User: My starting design is a 63-residue minibinder against bacterial dihydrofolate reductase.

Target: MISFLWAQDEKGVIGRNNQLPWYIPEDLKYFKKTTMGHPIVMGRKTFESIGKPLPGRQNIIITRDENFCAKDCLVLQSKHQLLNWADQQDKEVFITGGAEIFGLFMDKVDRLYVTKIFANIEGDTYFPIIDWSEWELVSSEKGPKNEENPYDYEFQVYERK

Starting design: MKNLSDEELFKLQYKIARRYSARRSMRKLRKMGFEVTDEIKENLPEMVALFNPVADYNDEDDQ

Here is the predicted structure of the unmutated complex.
Amino acid sequence: MISFLWAQDEKGVIGRNNQLPWYIPEDLKYFKKTTMGHPIVMGRKTFESIGKPLPGRQNIIITRDENFCAKDCLVLQSKHQLLNWADQQDKEVFITGGAEIFGLFMDKVDRLYVTKIFANIEGDTYFPIIDWSEWELVSSEKGPKNEENPYDYEFQVYERK
Amino acid sequence: MKNLSDEELFKLQYKIARRYSARRSMRKLRKMGFEVTDEIKENLPEMVALFNPVADYNDEDDQ
């Protein structure tokens, strides 16, 4: 099972000029909780920005560079190699990005974990277009609303129809 | 030393991690006079991973 995990506003905004346009610390907690104990998949640029494998999760890096190595990580060179590896797994595999990696697997993703922020937020970066008519909402949980989290938002899970 | 609250420091990490790798974010915090605790070392990589759909960490920013 291949899953995506991200956050966006109502229009698909995911960011603005090197900043998140929102401050939702519960989304970080949700990311850690949801992915903990699962394989996570990222591009090489993302891994280099992180600097180390994230603890408690099997870190998988996709790159065409056959010479790239990373300690305590699995390095794969193609979409096909990841799909084959994932077929052998009992655990849900989370694709955590960046944008190019989401695009690469959009036709193979089984489940979407999206934090939907119910606001119209000014932004310049958008999540890839999703035909939501192909997806069924199977879980929705309202995030805690308090002085630290001024937005209404939900942790939503969609499965492909 | 004048300290940010835990929440204010967390917000600062959040803001920096949008622009910079985890390593550069830690360096930025140290230059601003903050101790990079084990909690910060844990959180920054997670923030960078979470923000990744936006990650255009161009090289960017060669000074």

How does it sit?

Expert: The structures and binding changes here are all computed predictions, not measurements. On the binder's first helix, Phe10, Tyr14 and Arg18 lie along the target between Gln19 and Leu28. Binder Ala22, in the second helix, makes a backbone hydrogen bond to target Ser49. The third helix sets Met47 through Phe51 against the target's hydrophobic Leu20, Leu28, Phe31 and Ile50, while binder Glu46 forms a salt bridge with target Arg57. The following loop reaches target Ile14 and Phe102.

User: Binder Leu50 touches target Asp27, Leu28 and Phe31. Would Leu50 to Val help or hurt the interaction?

Expert: Neither, really, in the prediction. Valine keeps target Leu28 and Phe31 but loses Asp27. The pose shifts, and binder Asn52 loses its hydrogen bond to target Thr46 and its packing against Thr46 and Gly97. The retained hydrophobic contacts may be enough. Leucine stays.

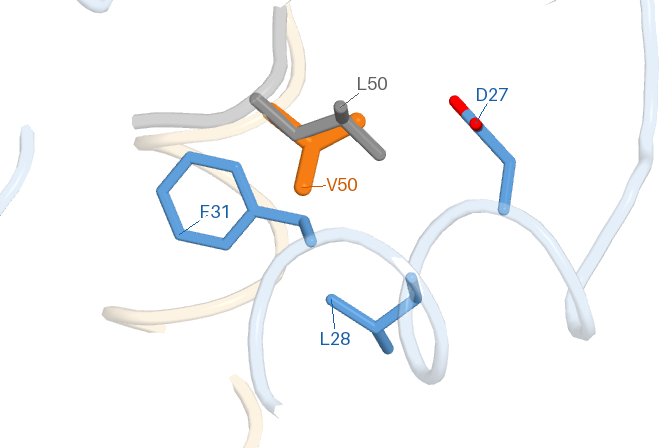
Leu50 to Val, with the old side chain gray, the new one orange, and target Asp27, Leu28 and Phe31 blue. Each close-up shows one of several predicted models, with close polar atoms joined by dashes; only those that persist from model to model count as bonds in the text.

User: In the binder's first helix, Arg19 only grazes target Asn18 and Gln19. Is binding better with Arg19 to His?

Expert: No, it is predicted to be about the same. Histidine rests against target Gln19 and hydrogen-bonds to it, while binder Asn52 loses its packing against target Gly97. These small changes may cancel, and the mutation is not kept.

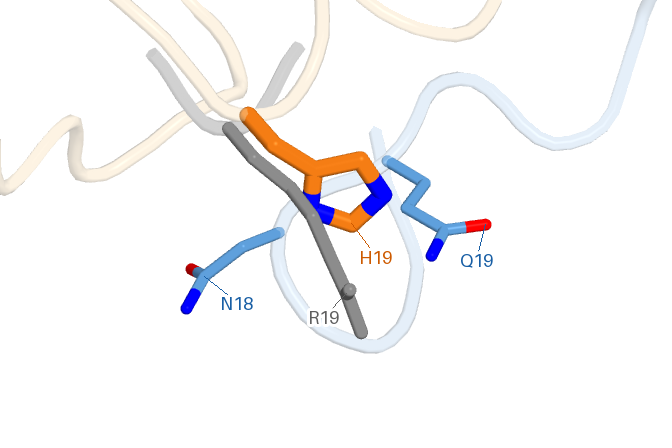
Arg19 to His beside target Asn18 and Gln19.

User: Back at the binder leucine touching target Asp27, Leu28 and Phe31, does Leu50 to Ile reduce the hold?

Expert: No, the modelled hold is essentially unaffected. Isoleucine keeps target Leu28 and Phe31 without Asp27, and binder Val54 gains target Asn18. The site seems to accept several aliphatic shapes, so leucine remains.

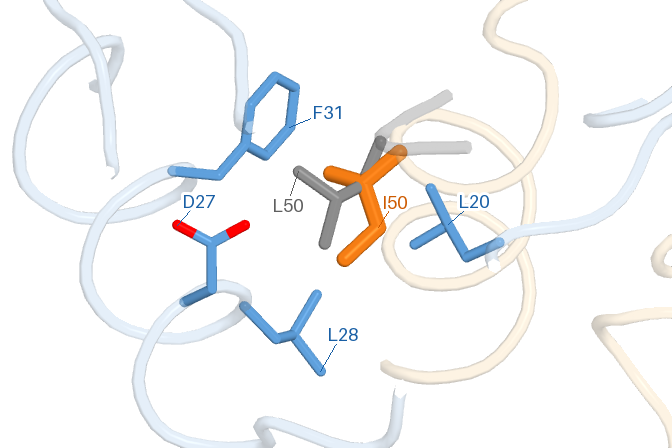
Leu50 to Ile among target Leu20, Asp27, Leu28 and Phe31.

User: Binder Arg18 lies against target Gln19 and Leu20, and binder Asn52 hydrogen-bonds to target Thr46 and the backbone of Thr96 and Gly97. Would Arg18 to Lys with Asn52 to Arg help or hurt?

Expert: Neither, by the prediction. Lysine keeps both contacts and adds hydrogen bonds to the target backbone at Leu20 and Trp22. Arginine still touches target Thr46 but trades asparagine's hydrogen bonds for one to Ser49. A gain could be masking a loss, and neither mutation is kept.

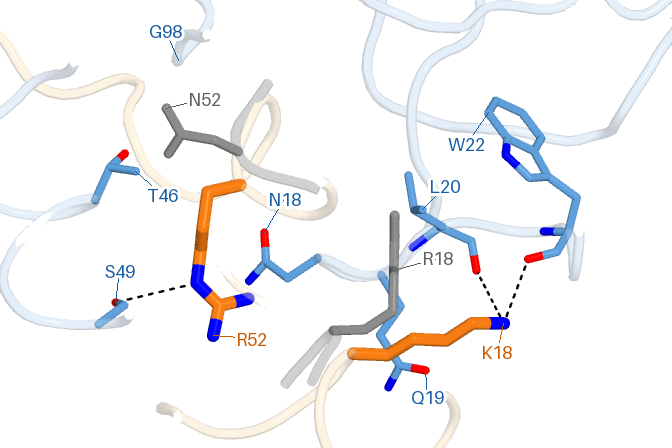
Arg18 to Lys and Asn52 to Arg, with target Gln19, Leu20, Trp22, Thr46 and Ser49.

User: Binder Met47 touches target Leu28, and binder Phe51 touches target Leu20. Does the design bind better with Met47 to Gln and Phe51 to Trp?

Expert: No, predicted binding is far worse, and there is no reliable pose to inspect. Glutamine may be too polar for its leucine partner, or tryptophan too bulky, but this trial cannot separate them. Both are dropped.

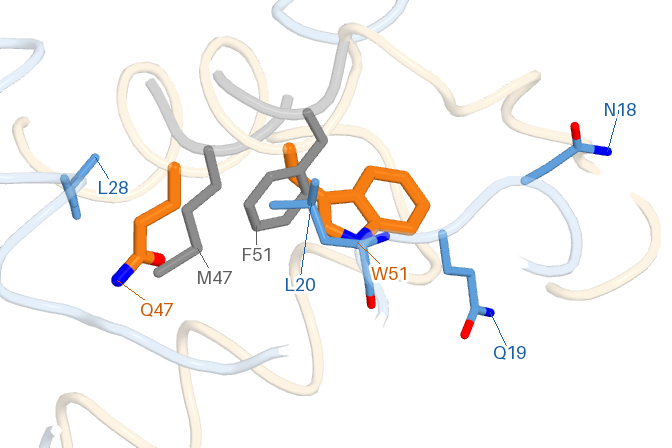
Met47 to Gln and Phe51 to Trp near target Leu20 and Leu28.

User: Binder Tyr14 rests on target Tyr23 and hydrogen-bonds to the backbone of Ile24. Does Tyr14 to Ile loosen the hold?

Expert: Yes, the predicted hold is reduced, and the binder's placement becomes uncertain. A short, branched side chain probably cannot cover the surface that an aromatic ring does. Isoleucine is not kept.

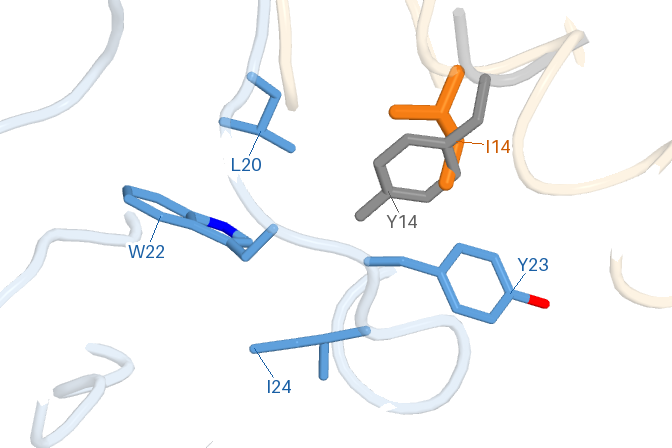
Tyr14 to Ile beside target Tyr23 and Ile24.

User: Binder Ala49 sits against target Phe31. Would Ala49 to Glu help or hurt?

Expert: It is predicted to hurt badly, leaving no trustworthy pose. Glutamate probably forces a larger, charged group into a tight hydrophobic spot, where shedding its water is costly. Alanine stays.

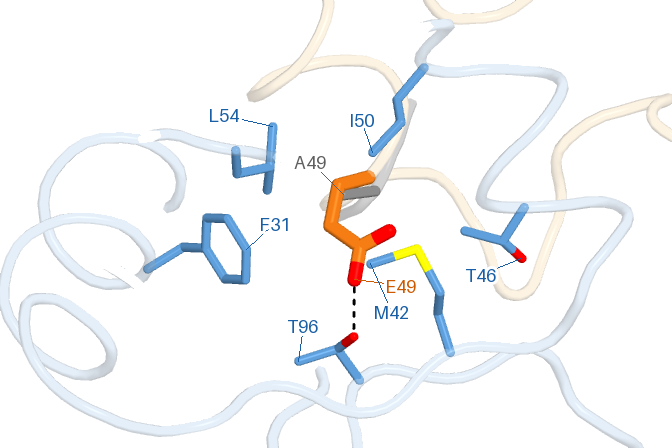
Ala49 to Glu among target Phe31, Met42, Ile50 and Leu54.

User: In the binder's loop, Pro53 touches target Ile14 and Phe102, and its neighbor Val54 touches target Ile14 and Gly15. Is binding better with Pro53 to Leu and Val54 to Phe?

Expert: No, computed binding is about the same. Leucine adds target Trp6, Ala99 and Phe127, and phenylalanine adds target Asn18 and Leu20. The contacts do not explain why this extra packing brings no gain. Neither mutation is carried forward.

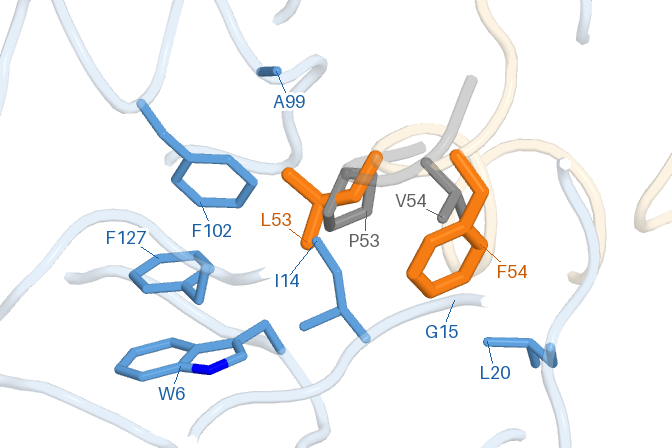
Pro53 to Leu and Val54 to Phe, with target Trp6, Ile14, Gly15, Leu20 and Phe102.

User: Binder Phe10 lies on target Pro25 and Leu28, while binder Asn43 hardly reaches target Lys32. Do Phe10 to Met and Asn43 to Phe reduce the hold?

Expert: Yes, the expected hold is greatly reduced, with no dependable placement. Losing the flat ring could weaken the first helix's packing, or the new ring could disturb the third helix. Either could be responsible, and both mutations are dropped.

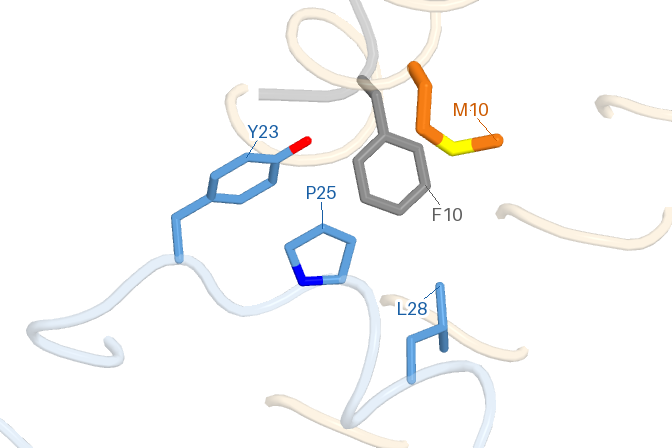
Phe10 to Met near target Tyr23, Pro25 and Leu28.

User: Binder Glu46 touches target Lys32 and Leu54 and pairs with Arg57. Would Glu46 to Asp help or hurt?

Expert: Hurt, according to the prediction, and the pose is too uncertain to read. Aspartate keeps the charge but is one carbon shorter, which suggests that reach matters. The starting design remains the best design so far.

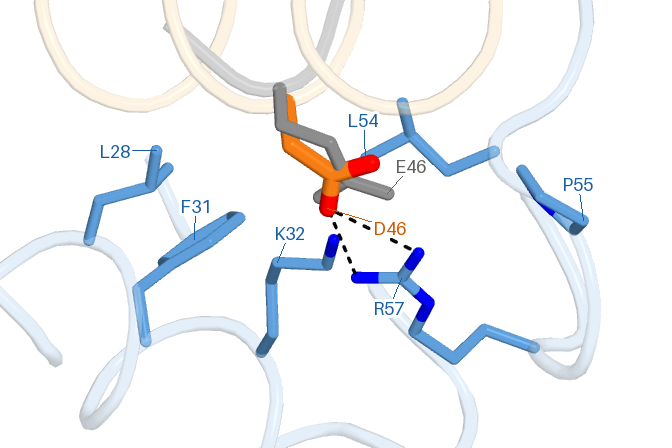
Glu46 to Asp with target Lys32, Leu54 and Arg57.

User: Binder Arg18 rests against the target loop at Gln19 and Leu20. Does the design bind better with Arg18 to Gln?

Expert: Yes, predicted binding is far better. Glutamine touches target Leu20 and hydrogen-bonds to its backbone. Lysine also bonds there, without a net gain in its paired trial, so the advantage may come from a shorter, neutral side chain settling more easily against the loop. This becomes the best design so far.

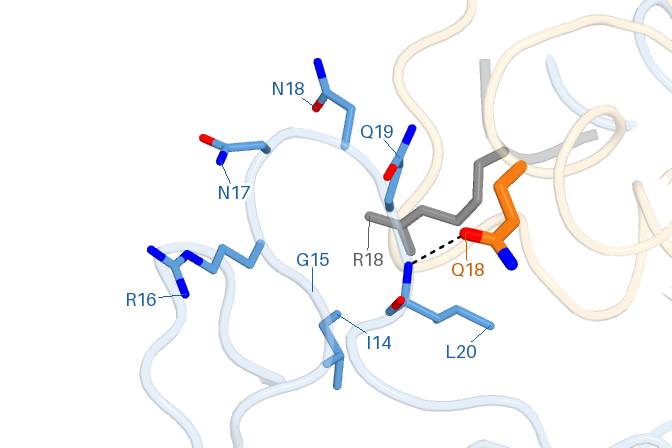
Arg18 to Gln beside target Asn18, Gln19 and Leu20.

User: With Gln18 in the binder, its Glu46 still meets target Lys32, Leu54 and Arg57. Does Glu46 to Asp reduce the hold here?

Expert: Yes, the modelled hold is again reduced. Aspartate keeps the salt bridge to target Arg57 and the contact with Lys32 but loses Leu54, while binder Asn43 gains a hydrogen bond to target Lys32. Glutamate's extra carbon probably supplies packing that charge alone cannot replace, and it stays.

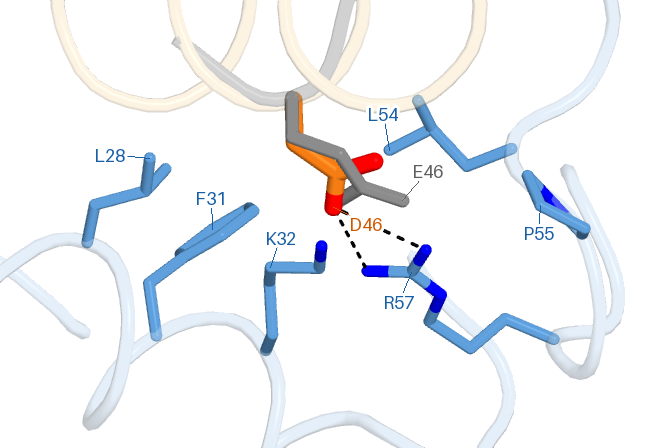
Glu46 to Asp among target Lys32, Leu54, Pro55 and Arg57.

User: Binder Tyr14 now touches target Leu20, Tyr23 and Ile24, still bonding to the Ile24 backbone. Binder Pro45, in the third helix, touches target Lys52. Would Tyr14 to Trp with Pro45 to Arg help or hurt?

Expert: Help, in the prediction. Tryptophan gives up the hydrogen bond and target Leu20 but covers Tyr23, Ile24 and Pro25. Arginine lies against target Ile50 and Lys52, despite the lysine's like charge. Elsewhere, binder Glu42 gains a salt bridge to target Lys32, binder Phe10 reaches target Tyr23, and binder Gln18 replaces Arg19 against target Gln19.

The broader ring may pack better, or removing proline may benefit the helix, but neither is tested alone. Both enter the best design so far.

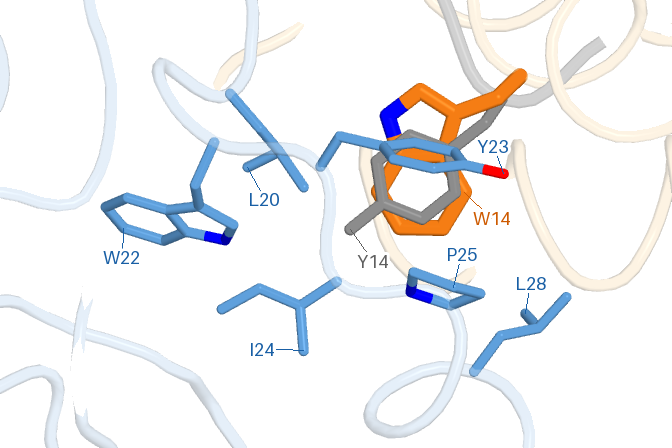
Tyr14 to Trp with target Tyr23, Ile24 and Pro25.

User: In the binder's loop, Asp56 touches target Asn18 and forms a salt bridge with Lys45. Is binding better with Asp56 to Gln?

Expert: No, it is expected to be about the same. Glutamine keeps target Asn18 and loses the salt bridge, suggesting that this charge pair contributes little. Aspartate stays.

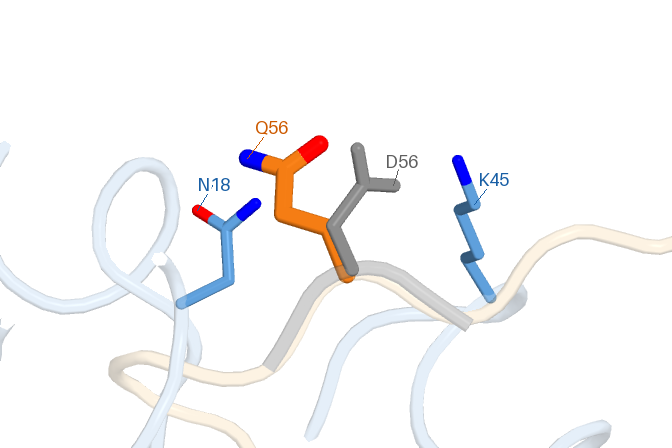
Asp56 to Gln near target Asn18 and Lys45.

User: At that same binder position, beside target Asn18 and Lys45, does Asp56 to Glu weaken the hold?

Expert: No, the predicted hold is much the same. Glutamate also loses the salt bridge, though it touches target Asn18 and hydrogen-bonds to it. The position appears to tolerate different polar side chains, and the design is left as it is.

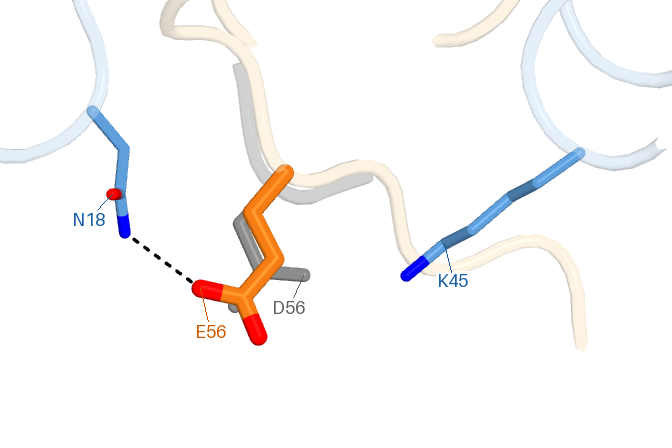
Asp56 to Glu near target Asn18 and Lys45.

User: Binder Asn52, at the end of the third helix, now touches and hydrogen-bonds to target Thr46. Would Asn52 to Ala help or hurt?

Expert: It is predicted to help. Alanine loses the hydrogen bond but fits against target Thr46 and Gly97. A methyl group probably suits this close approach, and it avoids the cost of stripping water from an amide. The mutation joins the best design so far.

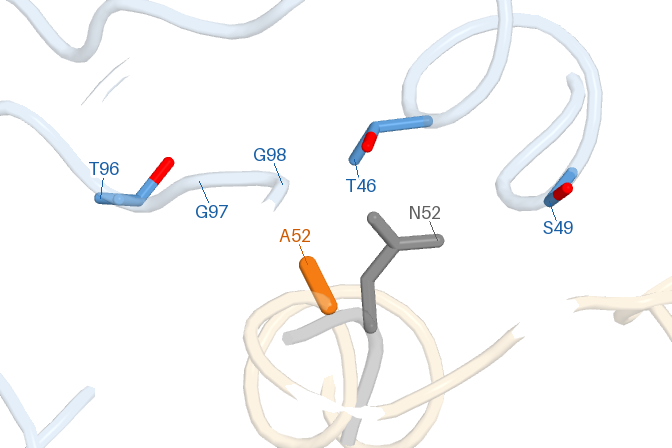
Asn52 to Ala among target Thr46, Ser49 and Gly97.

User: Binder Pro53 now rests on target Phe102. Does the design bind better with Pro53 to Ile?

Expert: No, modelled binding is about the same. Isoleucine adds target Trp6, Ile14 and Phe127, while binder Leu50 loses target Asp27. The added packing may only offset the loss of proline's rigidity. Proline stays.

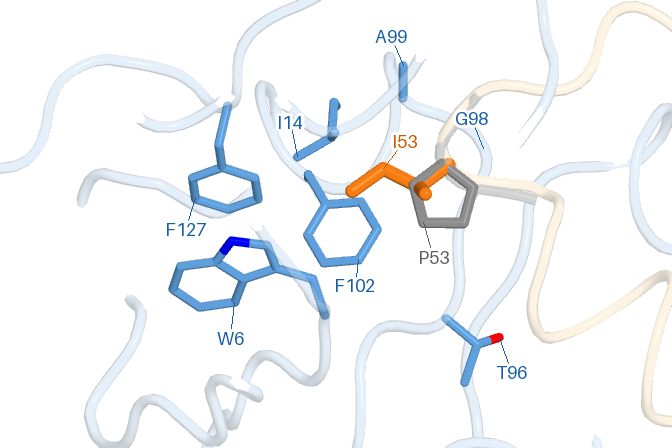
Pro53 to Ile with target Trp6, Ile14, Phe102 and Phe127.

User: Binder Ala52 sits against target Thr46 and Gly97. Does Ala52 to Leu reduce the hold?

Expert: Yes, the computed hold is reduced. Leucine keeps target Thr46 but meets Ser49 instead of Gly97, as arginine does in its paired trial. Longer side chains seem to be diverted from the glycine, so alanine's advantage probably depends on its small size. It stays.

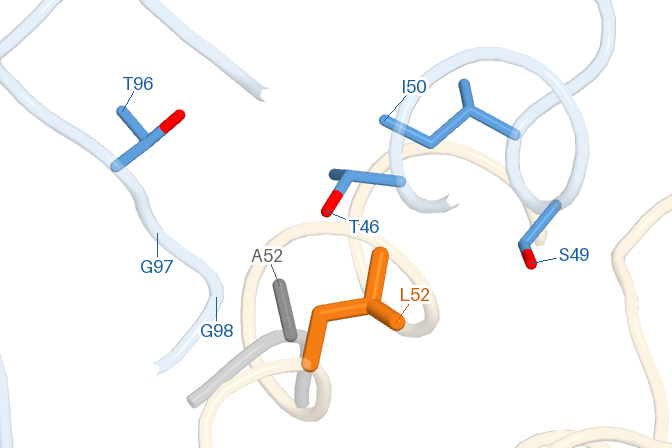
Ala52 to Leu among target Thr46, Ser49 and Gly97.

User: In the binder's loop, Tyr57 leans on target Ser49. Would Tyr57 to Arg help or hurt?

Expert: Neither, really, as predicted. Arginine only brushes target Ser49, which suggests that the ring's contact carries little weight. Tyrosine is retained.

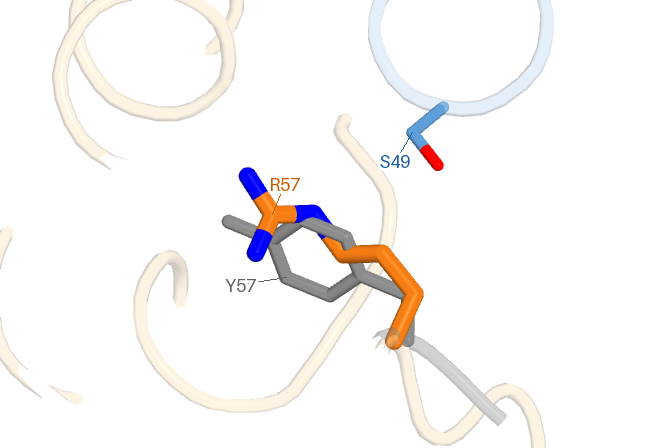
Tyr57 to Arg beside target Ser49.

User: Which design is best overall?

Expert: The one carrying Tyr14 to Trp, Arg18 to Gln, Pro45 to Arg and Asn52 to Ala. It is predicted to bind far better than the start, and its interface is modelled with confidence.

Final design: MKNLSDEELFKLQWKIAQRYSARRSMRKLRKMGFEVTDEIKENLREMVALFAPVADYNDEDDQ

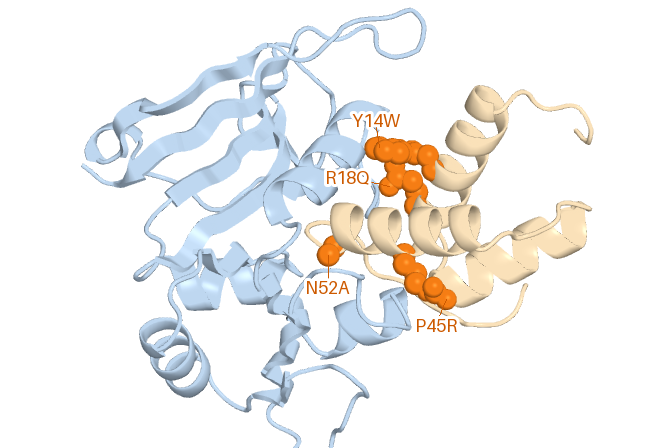
The whole final complex, with the target pale blue, the binder pale orange, and side chains that differ from the start as orange spheres.

User: What does this target want from a binder?

Expert: The predictions favor a first helix with neutral glutamine at position 18, bonding to the backbone of target Leu20, and an aromatic ring at 14 over target Tyr23. Binder Trp14 and Arg45 are supported only as a pair.

On the third helix, they favor glutamate at 46, long enough to touch target Leu54 while pairing with Arg57. They also favor alanine at binder positions 49 and 52, facing target Phe31 and Gly97 respectively. Binder position 50 accepts leucine, isoleucine or valine. Keeping binder Phe10, Met47 and Phe51 against the target's hydrophobic surface looks prudent, though that evidence comes from paired mutations.

In the binder, the predictions argue against isoleucine at 14, aspartate at 46, glutamate at 49 and leucine at 52. The loop mutations between positions 53 and 57 leave predicted binding about the same, even when they add contacts, so side-chain size and fit along the helices appear to matter more.